Mutating an antibody Fv against ferredoxin-1

Target, bacterial ferredoxin-1: MARKFYVDQDECIACESCVEIAPGAFAMDPEIEKAYVKDVEGASQEEVEEAMDTCPVQCIHWEDE

Starting Fv, numbered sequentially along each chain: VH: QVQLVQSGAEVKKPGASVKLSCKASGYDYTPVFDHWVRQAPGQSLEWLGWISHRFGYKQYSQKFQDRVTITRDTSARTSYMELSSLRSGDTAVYFCARMRITRRYFPFQYWGKGTLVTVSS VL: DIQMTQSPDSLAVSLGERATINCKSSQSTNGPYRRRGINAWYQQKPGQPPKVLIYWISNKFSGVPDRFSASGSGTDFTLTISSLQAADVAVYYCHQQFRFKTTFGQGTKVEIK

Modelled complex:
């Protein structure tokens, strides 16, 4: 049901902007020091797309694109 | 609220290396990224690279990647930029600039006063 | 790599008149959805480090006078000083980030005519 998205962790630079924008959807993984999606329903599509646009390396993507 | 205090001026011979420091004074917040930018006399700003203080990730300008090394000491709130194989064209003021990542902007909000490096034979 | 090209290289403007600086990027720096670029403008006076005036294309940084404004889309960006003051004599740099790589324009020196 919820549209799925992911962080390309190879590209992620641990800036934490996505967590600040959409704390319900993203978190930092302390073992690899990269962001990950903790809940695809944790933020609106508008908030997720704000995180995608704001990511300085553009490493967050919709799975269906 | 944050001051970036840079190390003092350096005079070097061609072929030498220089290592400059940039220490944050005042309240630090994370995540922060220190960028290094130089400016030759009468010239534009030229980006060298950045380092993340928290995790040590770094990226260098393609132009400088073979000669630049950026490191940090998190406990000292200090980043370092080392440039090797100096030549007269490396004479410049070297700035550190701190970028704060927030949900709304990525400006270089804090700048050090710069360190003059003179390379002369 | 993205190149930033400013025009003009220098500009002489009478006090109280409009100063306009253009900047062109070699490719778009927009994000995929909101199409905002990470573009900024910096002012630098002699013997000082640069300081930020504008970020996110058109947002004025705190404390920046109302006479400064900026706009842009795609690859074309503009900084405007609506009524030049003596304090505005400086070199102005456009700046962009793309995938955390950053570049500056060559600078535009603004002087009083």
């Amino acid at each position: 049901m919820a549209r799925k998205f992911y962080v390309d962790q190879d590209e992620c630079i641990a800036c934490e902007s996505c967590v600040e924008i959409a704390p319900g959807a993203f978190a930092m993984d302390p073992e690899i020091e990269k962001a990950y999606v903790k809940d695809v329903e944790g933020a609106s599509q508008e908030e997720v797309e704000e995180a995608m646009d704001t990511c300085p390396v553009q490493c967050i993507h919709w799975e269906d694109e | 609220q944050v001051q970036l205090v840079q190390s003092g001026a350096e005079v070097k011979k061609p072929g030498a290396s220089v290592k400059l420091s940039c220490k944050a004074s005042g309240y630090d917040y994370t995540p922060v990224f220190d960028h290094w930018v130089r400016q030759a006399p009468g010239q534009s700003l030229e980006w060298l690279g950045w380092i993340s203080h928290r995790f040590g990730y770094k990226q260098y300008s393609q132009k400088f990647q073979d000669r630049v090394t950026i490191t940090r000491d998190t406990s000292a709130r200090t980043s370092y930029m080392e440039l090797s194989s100096l030549r007269s064209g490396d004479t410049a003021v070297y700035f550190c600039a701190r970028m704060r990542i927030t949900r709304r902007y990525f400006p270089f909000q804090y700048w050090g006063k710069g360190t003059l490096v003179t390379v002369s034979s | 790599d993205i190149q930033m090209t400013q025009s003009p290289d220098s500009l002489a403007v009478s006090l109280g008149e409009r100063a306009t600086i253009n900047c062109k990027s070699s490719q778009s720096t927009n994000g995929p959805y909101r199409r905002r670029g990470i573009n900024a403008w910096y002012q630098q006076k002699p013997g000082q480090p640069p300081k930020v005036l504008i970020y996110w294309i058109s947002n004025k940084f705190s404390g920046v006078p109302d006479r400064f404004s900026a706009s842009g889309s795609g690859t074309d960006f503009t900084l405007t000083i609506s009524s030049l003051q003596a304090a505005d004599v400086a070199v102005y740099y456009c700046h962009q980030q793309f995938r955390f790589k950053t570049t500056f324009g060559q600078g535009t020196k603004v002087e009083i005519k």

All structures and outcomes here are computational predictions, judged at the binding interface, and none was measured.

1. VL Ile38 to Trp, in CDR-L1, was predicted to be neutral. The isoleucine had no stable contact with the target, whereas the larger tryptophan reached target Thr54. That added packing was not enough to make a difference, and the starting design remained the running best.

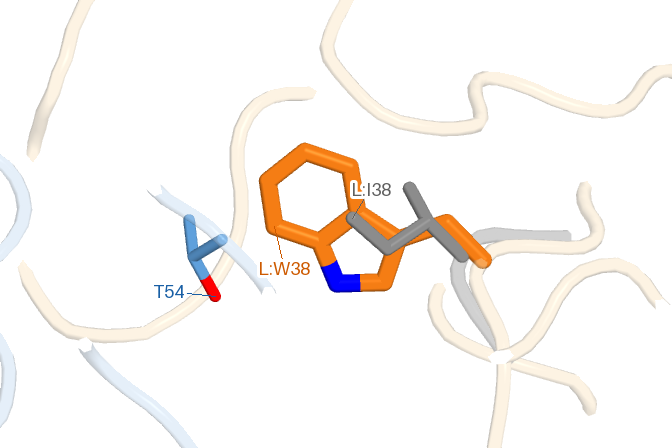
VL Ile38 to Trp near target Thr54, with the old binder overlaid on the new pose, the old side chain in gray, the new in orange and the target in blue. Each close-up shows one of several predicted models, with close polar atoms joined by dashes; a bond that most other predictions lack is treated as absent in the text.

2. Together, VH Phe55 to Tyr, VL Ile38 to Trp and VL Phe98 to Leu were predicted to be strongly beneficial. In CDR-H2, VH Tyr55 kept the packing against target Ala14 and Glu33. VL Trp38 again met target Thr54, while VL Leu98 in CDR-L3 gave up a faint contact with target Gln58. Elsewhere, VL Arg35 gained packing against target Glu46 and Glu49 and a salt bridge to the latter, although VH Arg104 lost its bridge to target Glu50. No single mutation could be credited, and all three were carried forward in the new running best.

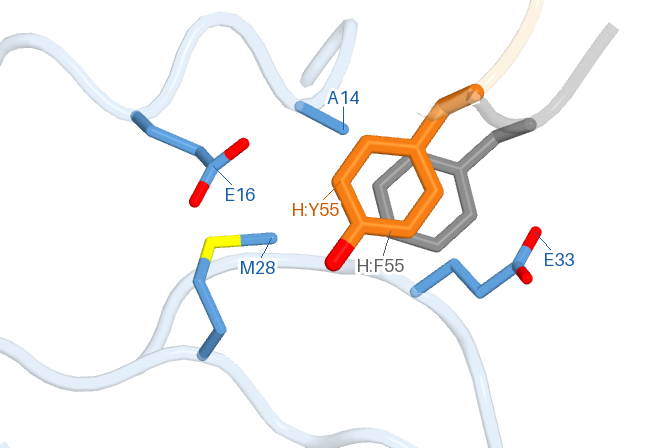
VH Phe55 to Tyr, with target Ala14, Glu16, Met28 and Glu33.

3. A mutant combining VH Arg54 to Asn, VH Tyr57 to Leu and VL Arg35 to Tyr was predicted to be tolerated. Replacing the arginines removed salt bridges to target Glu16 and Glu49, and VH Leu57 only grazed target Ile13, where the tyrosine had packed. However, VL Tyr35 lay against the acidic helix and hydrogen-bonded to the backbone of target Glu46, while VH Arg103 took over the bridge to target Glu16. Gains may have balanced losses, and the running best was unchanged.

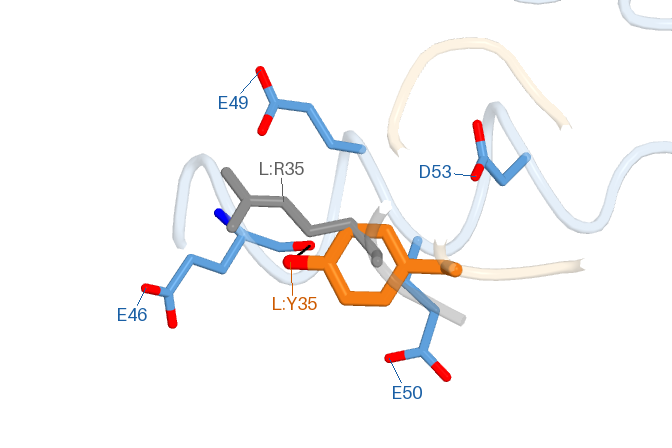
VL Arg35 to Tyr, with target Glu46, Glu49, Glu50 and Asp53.

4. VH Pro31 to Phe, in CDR-H1, was predicted to be deleterious. Proline had rested against target Glu16, which phenylalanine scarcely touched despite its size. The compact proline ring may fit this spot better, or its restricted backbone may help shape the loop. The running best kept proline.

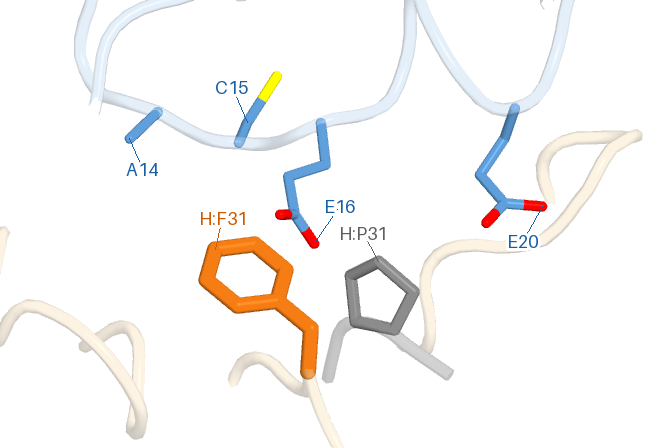
VH Pro31 to Phe, with target Ala14, Cys15, Glu16 and Glu20.

5. Also in CDR-H1, VH Phe33 to Leu was predicted to be neutral. Leucine lost the aromatic ring's contact with target Cys15. In possible compensation, VH Arg103 formed a salt bridge with target Glu47, and VH Phe106 settled against target Ser17 and Ile21. The mutation was not retained.

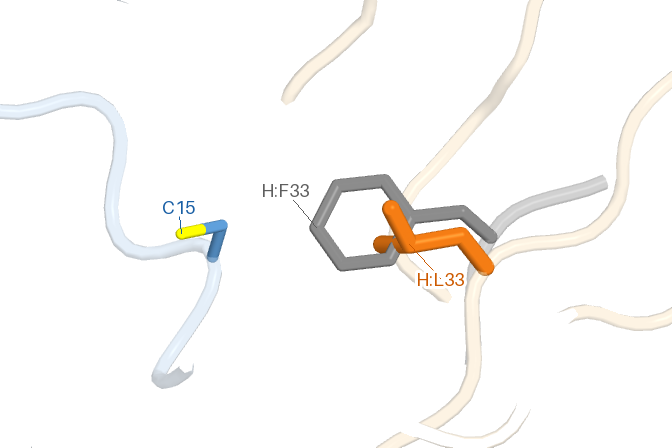
VH Phe33 to Leu beside target Cys15.

6. The combination of VH Ile101 to Ala, VH Thr102 to Asn and VL Arg35 to Ala was predicted to be damaging. In CDR-H3, VH Ala101 touched target Cys15 in place of Ser17 and Glu20, and VH Asn102 traded one marginal contact for another. VL Ala35 lost the arginine's packing along target Glu46, Glu49 and Glu50, together with its salt bridge and backbone hydrogen bond. Shortening two contacting side chains plausibly caused the decline, though their shares could not be separated. The running best stood.

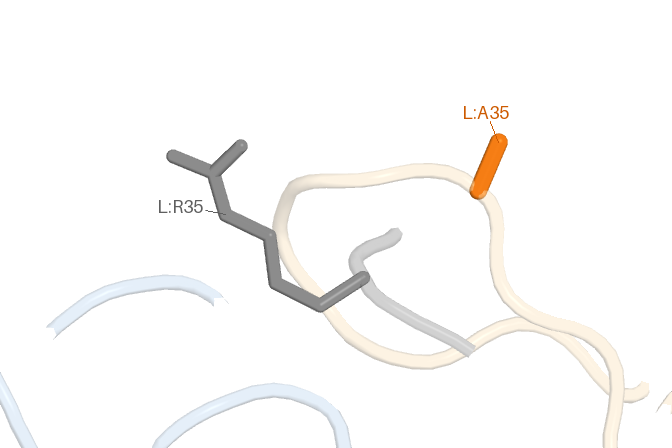
VL Arg35 to Ala, with the old binder overlaid on the new pose and no target residue near enough to draw.

7. VL Trp38 to Tyr was predicted to be tolerated. Where tryptophan had packed against target Thr54, tyrosine made a hydrogen bond to it. Threonine offers both a methyl and a hydroxyl group, which may explain why either aromatic residue served. Tryptophan stayed in the running best.

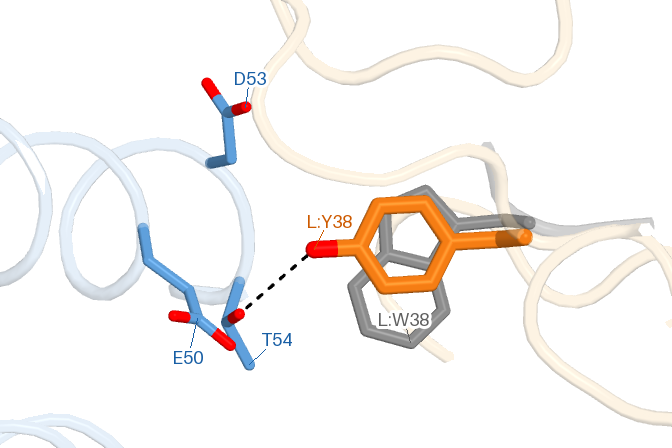
VL Trp38 to Tyr, with target Glu50, Asp53 and Thr54.

8. Made together, VH Tyr55 to Arg, VL Arg35 to Tyr and VL Trp38 to Gln were predicted to be deleterious. VH Arg55 exchanged packing on target Ala14 and Glu33 for a salt bridge to that glutamate. VL Tyr35 lacked the bridge to target Glu49, and VL Gln38 lost hold of target Thr54. VH Arg104 regained its bridge to target Glu50, but the new charge pairs apparently did not make up for the losses, even on this acidic surface. None of the mutations was kept.

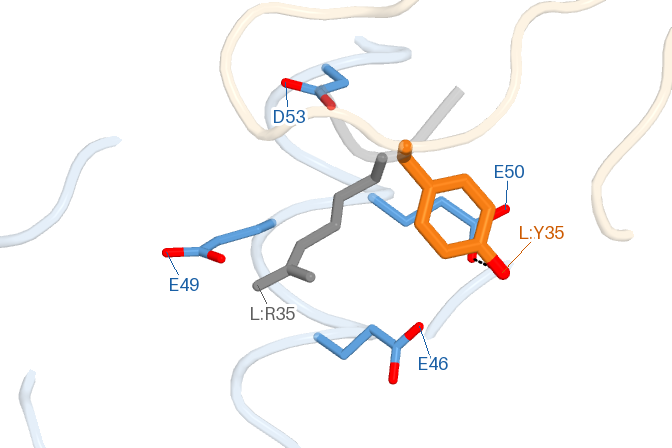
VL Arg35 to Tyr, shown with target Glu46, Glu49, Glu50 and Asp53.

9. In CDR-L1, VL Pro32 to Lys was predicted to be neutral. Packing against target Asp53 gave way to a backbone hydrogen bond to that residue and a salt bridge with target Glu65. VH Arg103 also gained a bridge to target Glu47. Exposed charge pairs often add little because water already solvates both partners well, which may have applied here. The running best did not change.

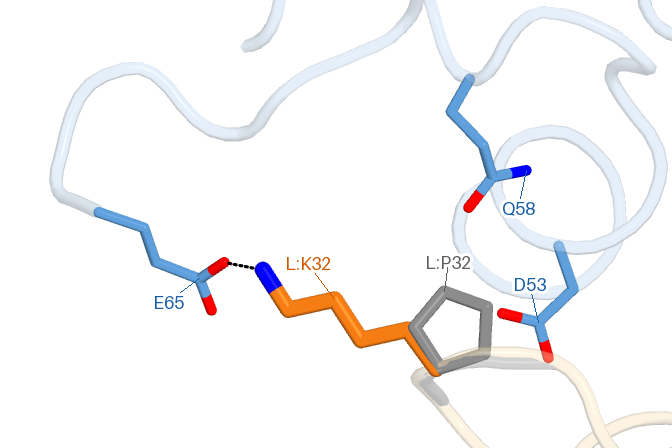
VL Pro32 to Lys, with target Asp53, Gln58 and Glu65.

10. The mutant carrying VH Pro31 to Leu, VL Trp38 to Ser and VL Phe100 to Thr was predicted to be severely damaging. VH Leu31 still packed against target Glu16, but VL Ser38 no longer held target Thr54. In CDR-L3, VL Thr100 replaced the ring's packing on target Pro56 with a hydrogen bond between their backbones and a contact with target Val57. Removing two aromatic rings from this patch was a plausible cause, although the proline substitution could also have contributed. The mutant was set aside.

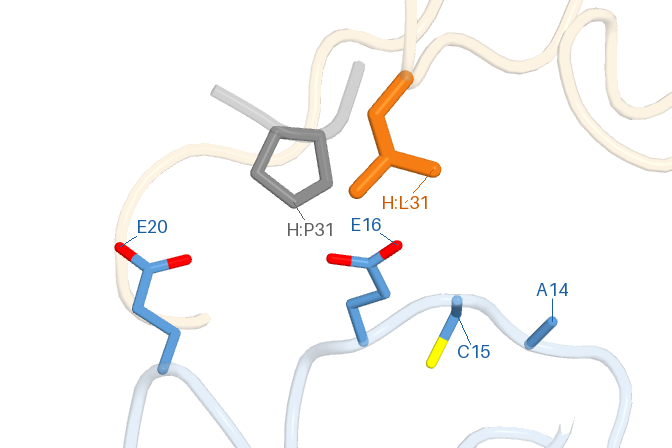
VH Pro31 to Leu, with target Ala14, Cys15, Glu16 and Glu20.

11. VL Arg34 to Thr, in CDR-L1, was predicted to be advantageous. Arginine had contributed only a backbone hydrogen bond to target Asp53. Threonine preserved it, added another hydrogen bond to the same aspartate, and packed against target Glu49, Glu50 and Asp53. A short hydroxyl-bearing side chain seemed to fit this helix better than a long, charged one. VL Pro32 and VL Arg35 lost some packing, while VH Ile101 gained contacts with target Ile21 and Thr54. This mutant became the running best.

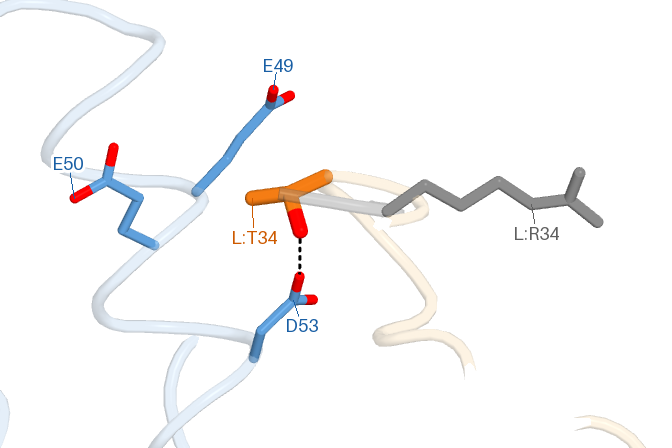
VL Arg34 to Thr, with target Glu49, Glu50 and Asp53.

12. VH His53 to Pro, in CDR-H2, was predicted to be beneficial. Histidine had made no lasting contact, and proline only brushed target Ala14, Cys15 and Glu16. Elsewhere, VL Phe100 gained packing on target Thr54, and VH Thr30 lost it on target Glu20. These contacts did not clearly explain the gain, though proline may have steadied the loop. The mutation joined the running best.

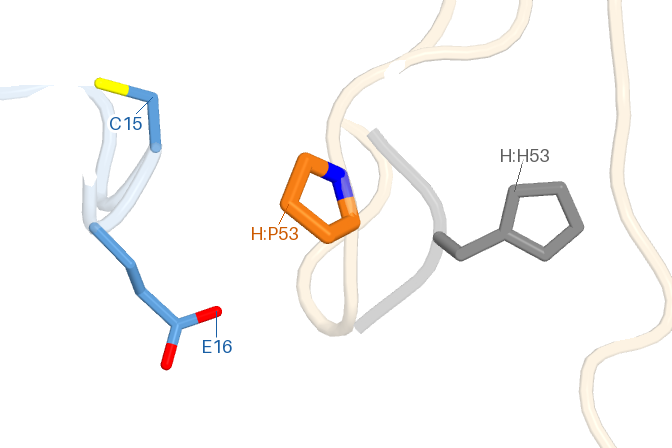
VH His53 to Pro, with target Cys15 and Glu16.

13. Changing VH Tyr55 to Met was predicted to be tolerated. Tyrosine had covered target Ala14, Glu16 and Glu33, whereas the flexible, nonpolar methionine lay against target Ile13 and Ala14. Nearby, VH Pro53 and VH Tyr57 gained packing on target Cys15 and Val57, respectively. One set of contacts apparently substituted for another, and the running best kept tyrosine.

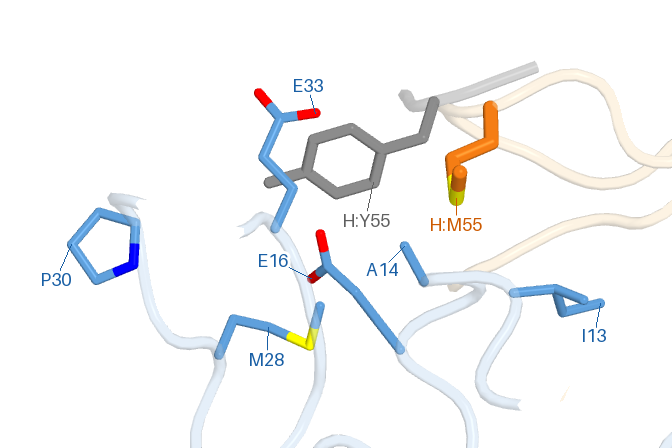
VH Tyr55 to Met, with target residues including Ile13, Ala14, Glu16 and Glu33.

14. At the same position, VH Tyr55 to Ser was predicted to be neutral. Serine gave up the ring's packing but hydrogen-bonded to the backbone of target Ile13, while VH Thr30 and VH Pro31 gained contacts with target Glu20 and Ser17, respectively. An aromatic ring therefore seemed dispensable here. The mutation was not carried forward.

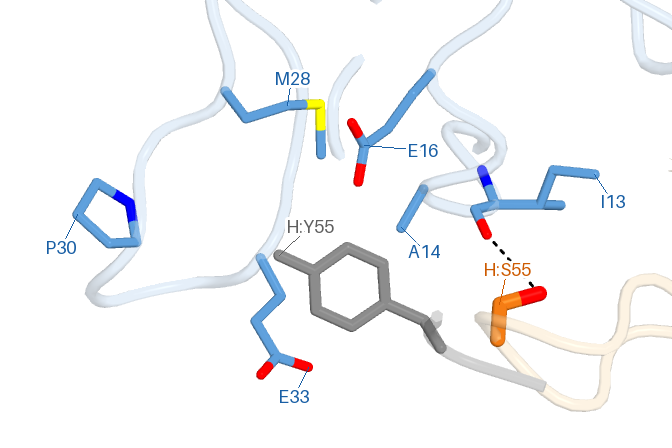
VH Tyr55 to Ser, with target residues including Ile13, Ala14, Glu16 and Glu33.

15. On its own, VH Arg54 to Asn in CDR-H2 was predicted to be tolerated. Both residues packed against target Glu16, with asparagine supplying a hydrogen bond in place of the salt bridge. An uncharged polar partner appeared sufficient for this glutamate. Arginine remained in the running best.

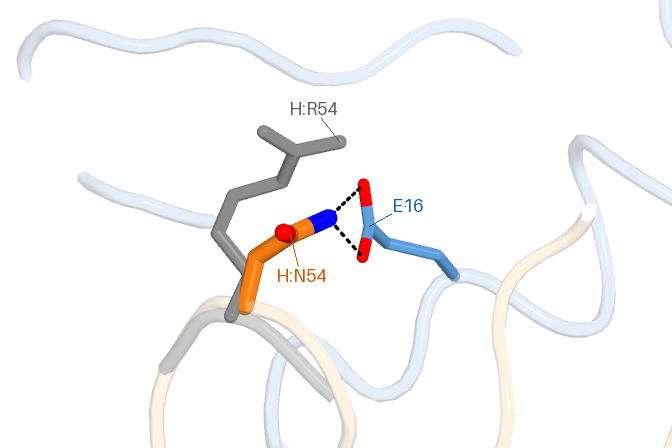
VH Arg54 to Asn beside target Glu16.

16. In CDR-H3, VH Arg103 to His was predicted to be neutral. Arginine had packed against target Ile21 and Glu47 and formed salt bridges with target Glu47 and Glu50, yet histidine maintained no contact at all. The contacts did not account for this outcome, although the arginine's changing partners in earlier mutants suggested a loosely held side chain. The running best stood.

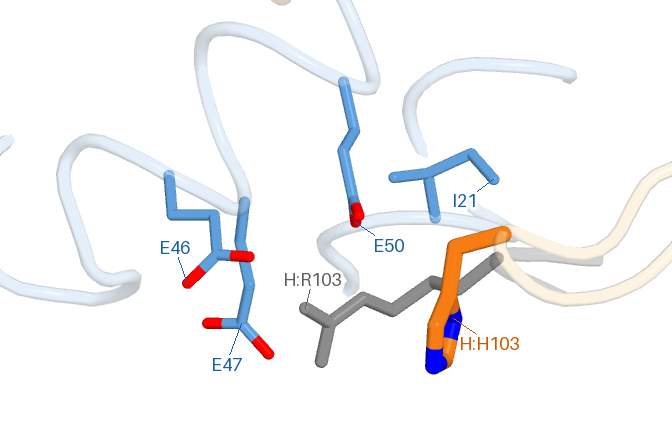
VH Arg103 to His, with target Ile21, Glu46, Glu47 and Glu50.

17. Combining VL Pro32 to Lys, VL Thr34 to Arg and VL Arg99 to Trp was predicted to be deleterious. VL Lys32 made a backbone hydrogen bond to target Asp53, which proline had only skimmed. VL Arg34 gained a salt bridge to target Glu46 but lost threonine's side-chain hydrogen bond and its packing on target Glu49 and Glu50. In CDR-L3, VL Trp99 still lay against target Pro56 and Gln58, but its hydrogen bond went to the backbone of target Asp53 instead of to Gln58. Undoing the favorable threonine probably contributed, though this mutant did not isolate that effect. It was not adopted.

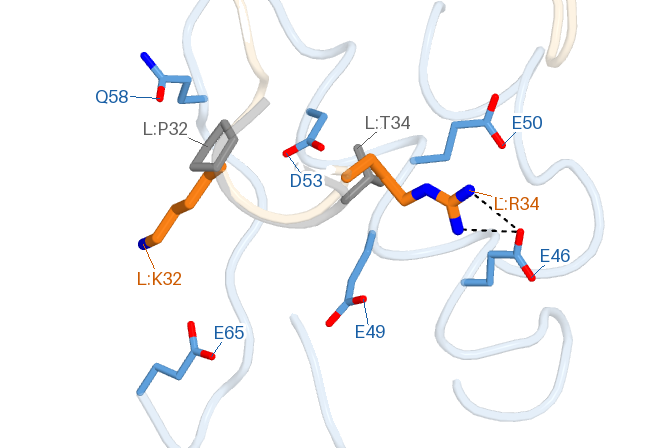
VL Thr34 to Arg and VL Pro32 to Lys, with target Glu46, Glu49, Glu50, Asp53, Gln58 and Glu65.

18. VH Arg103 to Asn was predicted to be tolerated. Like histidine, asparagine lost all of the arginine's target contacts. This time VH Arg104 and VL Arg36 formed salt bridges with target Glu50, but histidine had been tolerated without them, so the simpler inference was that VH Arg103 contributed little. The running best was unchanged.

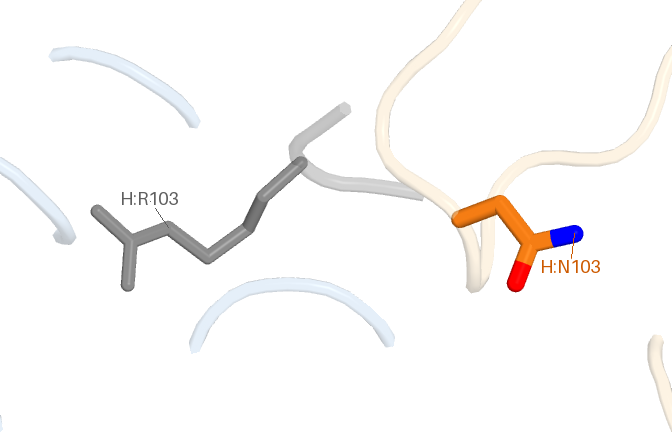
VH Arg103 to Asn, with the old binder overlaid on the new pose and no target residue near enough to draw.

The best design overall was mutant 12, which carried VH His53 to Pro, VH Phe55 to Tyr, VL Arg34 to Thr, VL Ile38 to Trp and VL Phe98 to Leu. Relative to the start, this set was predicted to be highly advantageous, and its interface was modelled with confidence.

Final design: VH: QVQLVQSGAEVKKPGASVKLSCKASGYDYTPVFDHWVRQAPGQSLEWLGWISPRYGYKQYSQKFQDRVTITRDTSARTSYMELSSLRSGDTAVYFCARMRITRRYFPFQYWGKGTLVTVSS VL: DIQMTQSPDSLAVSLGERATINCKSSQSTNGPYTRRGWNAWYQQKPGQPPKVLIYWISNKFSGVPDRFSASGSGTDFTLTISSLQAADVAVYYCHQQLRFKTTFGQGTKVEIK

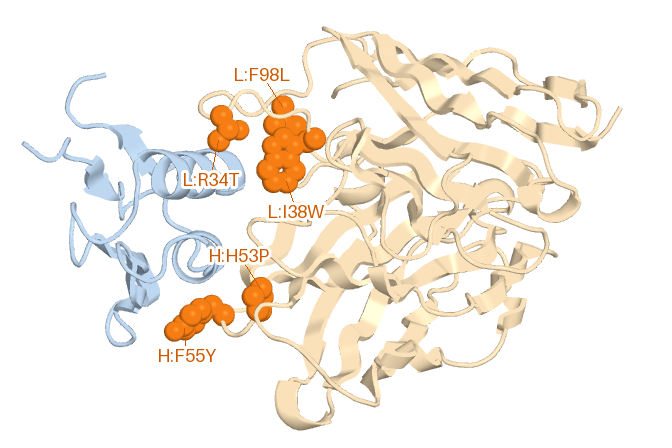
The whole final complex, with the target in pale blue, the binder in pale orange and the side chains that differ from the start as orange spheres.

Although this target is acidic, the predictions favored close fit over added positive charge. The clearest preferences were a small hydrogen-bonding threonine at VL 34, facing target Glu49, Glu50 and Asp53, and a proline at VH 53, perhaps for loop shape. Proline was also preferred to phenylalanine at VH 31. Around target Thr54 and Pro56, the favored designs had tryptophan or tyrosine at VL 38 and phenylalanine at VL 100, though the case for these rings came from combined mutations. VH Ile101 supplied nonpolar packing on target Ser17, Ile21 and Thr54, and VL Arg99 engaged target Pro56 and Gln58. VL Tyr33 lay against target Met52 and Trp62 but was never varied.

The predictions left more freedom at VH 54 (Arg or Asn), VH 55 (Tyr, Met or Ser) and VH 103 (Arg, His or Asn). They disfavored combinations that trimmed VH Ile101 and VL Arg35 to alanine, replaced the aromatic rings at VL 38 and VL 100 with smaller polar residues, or gave up close packing in exchange for new salt bridges.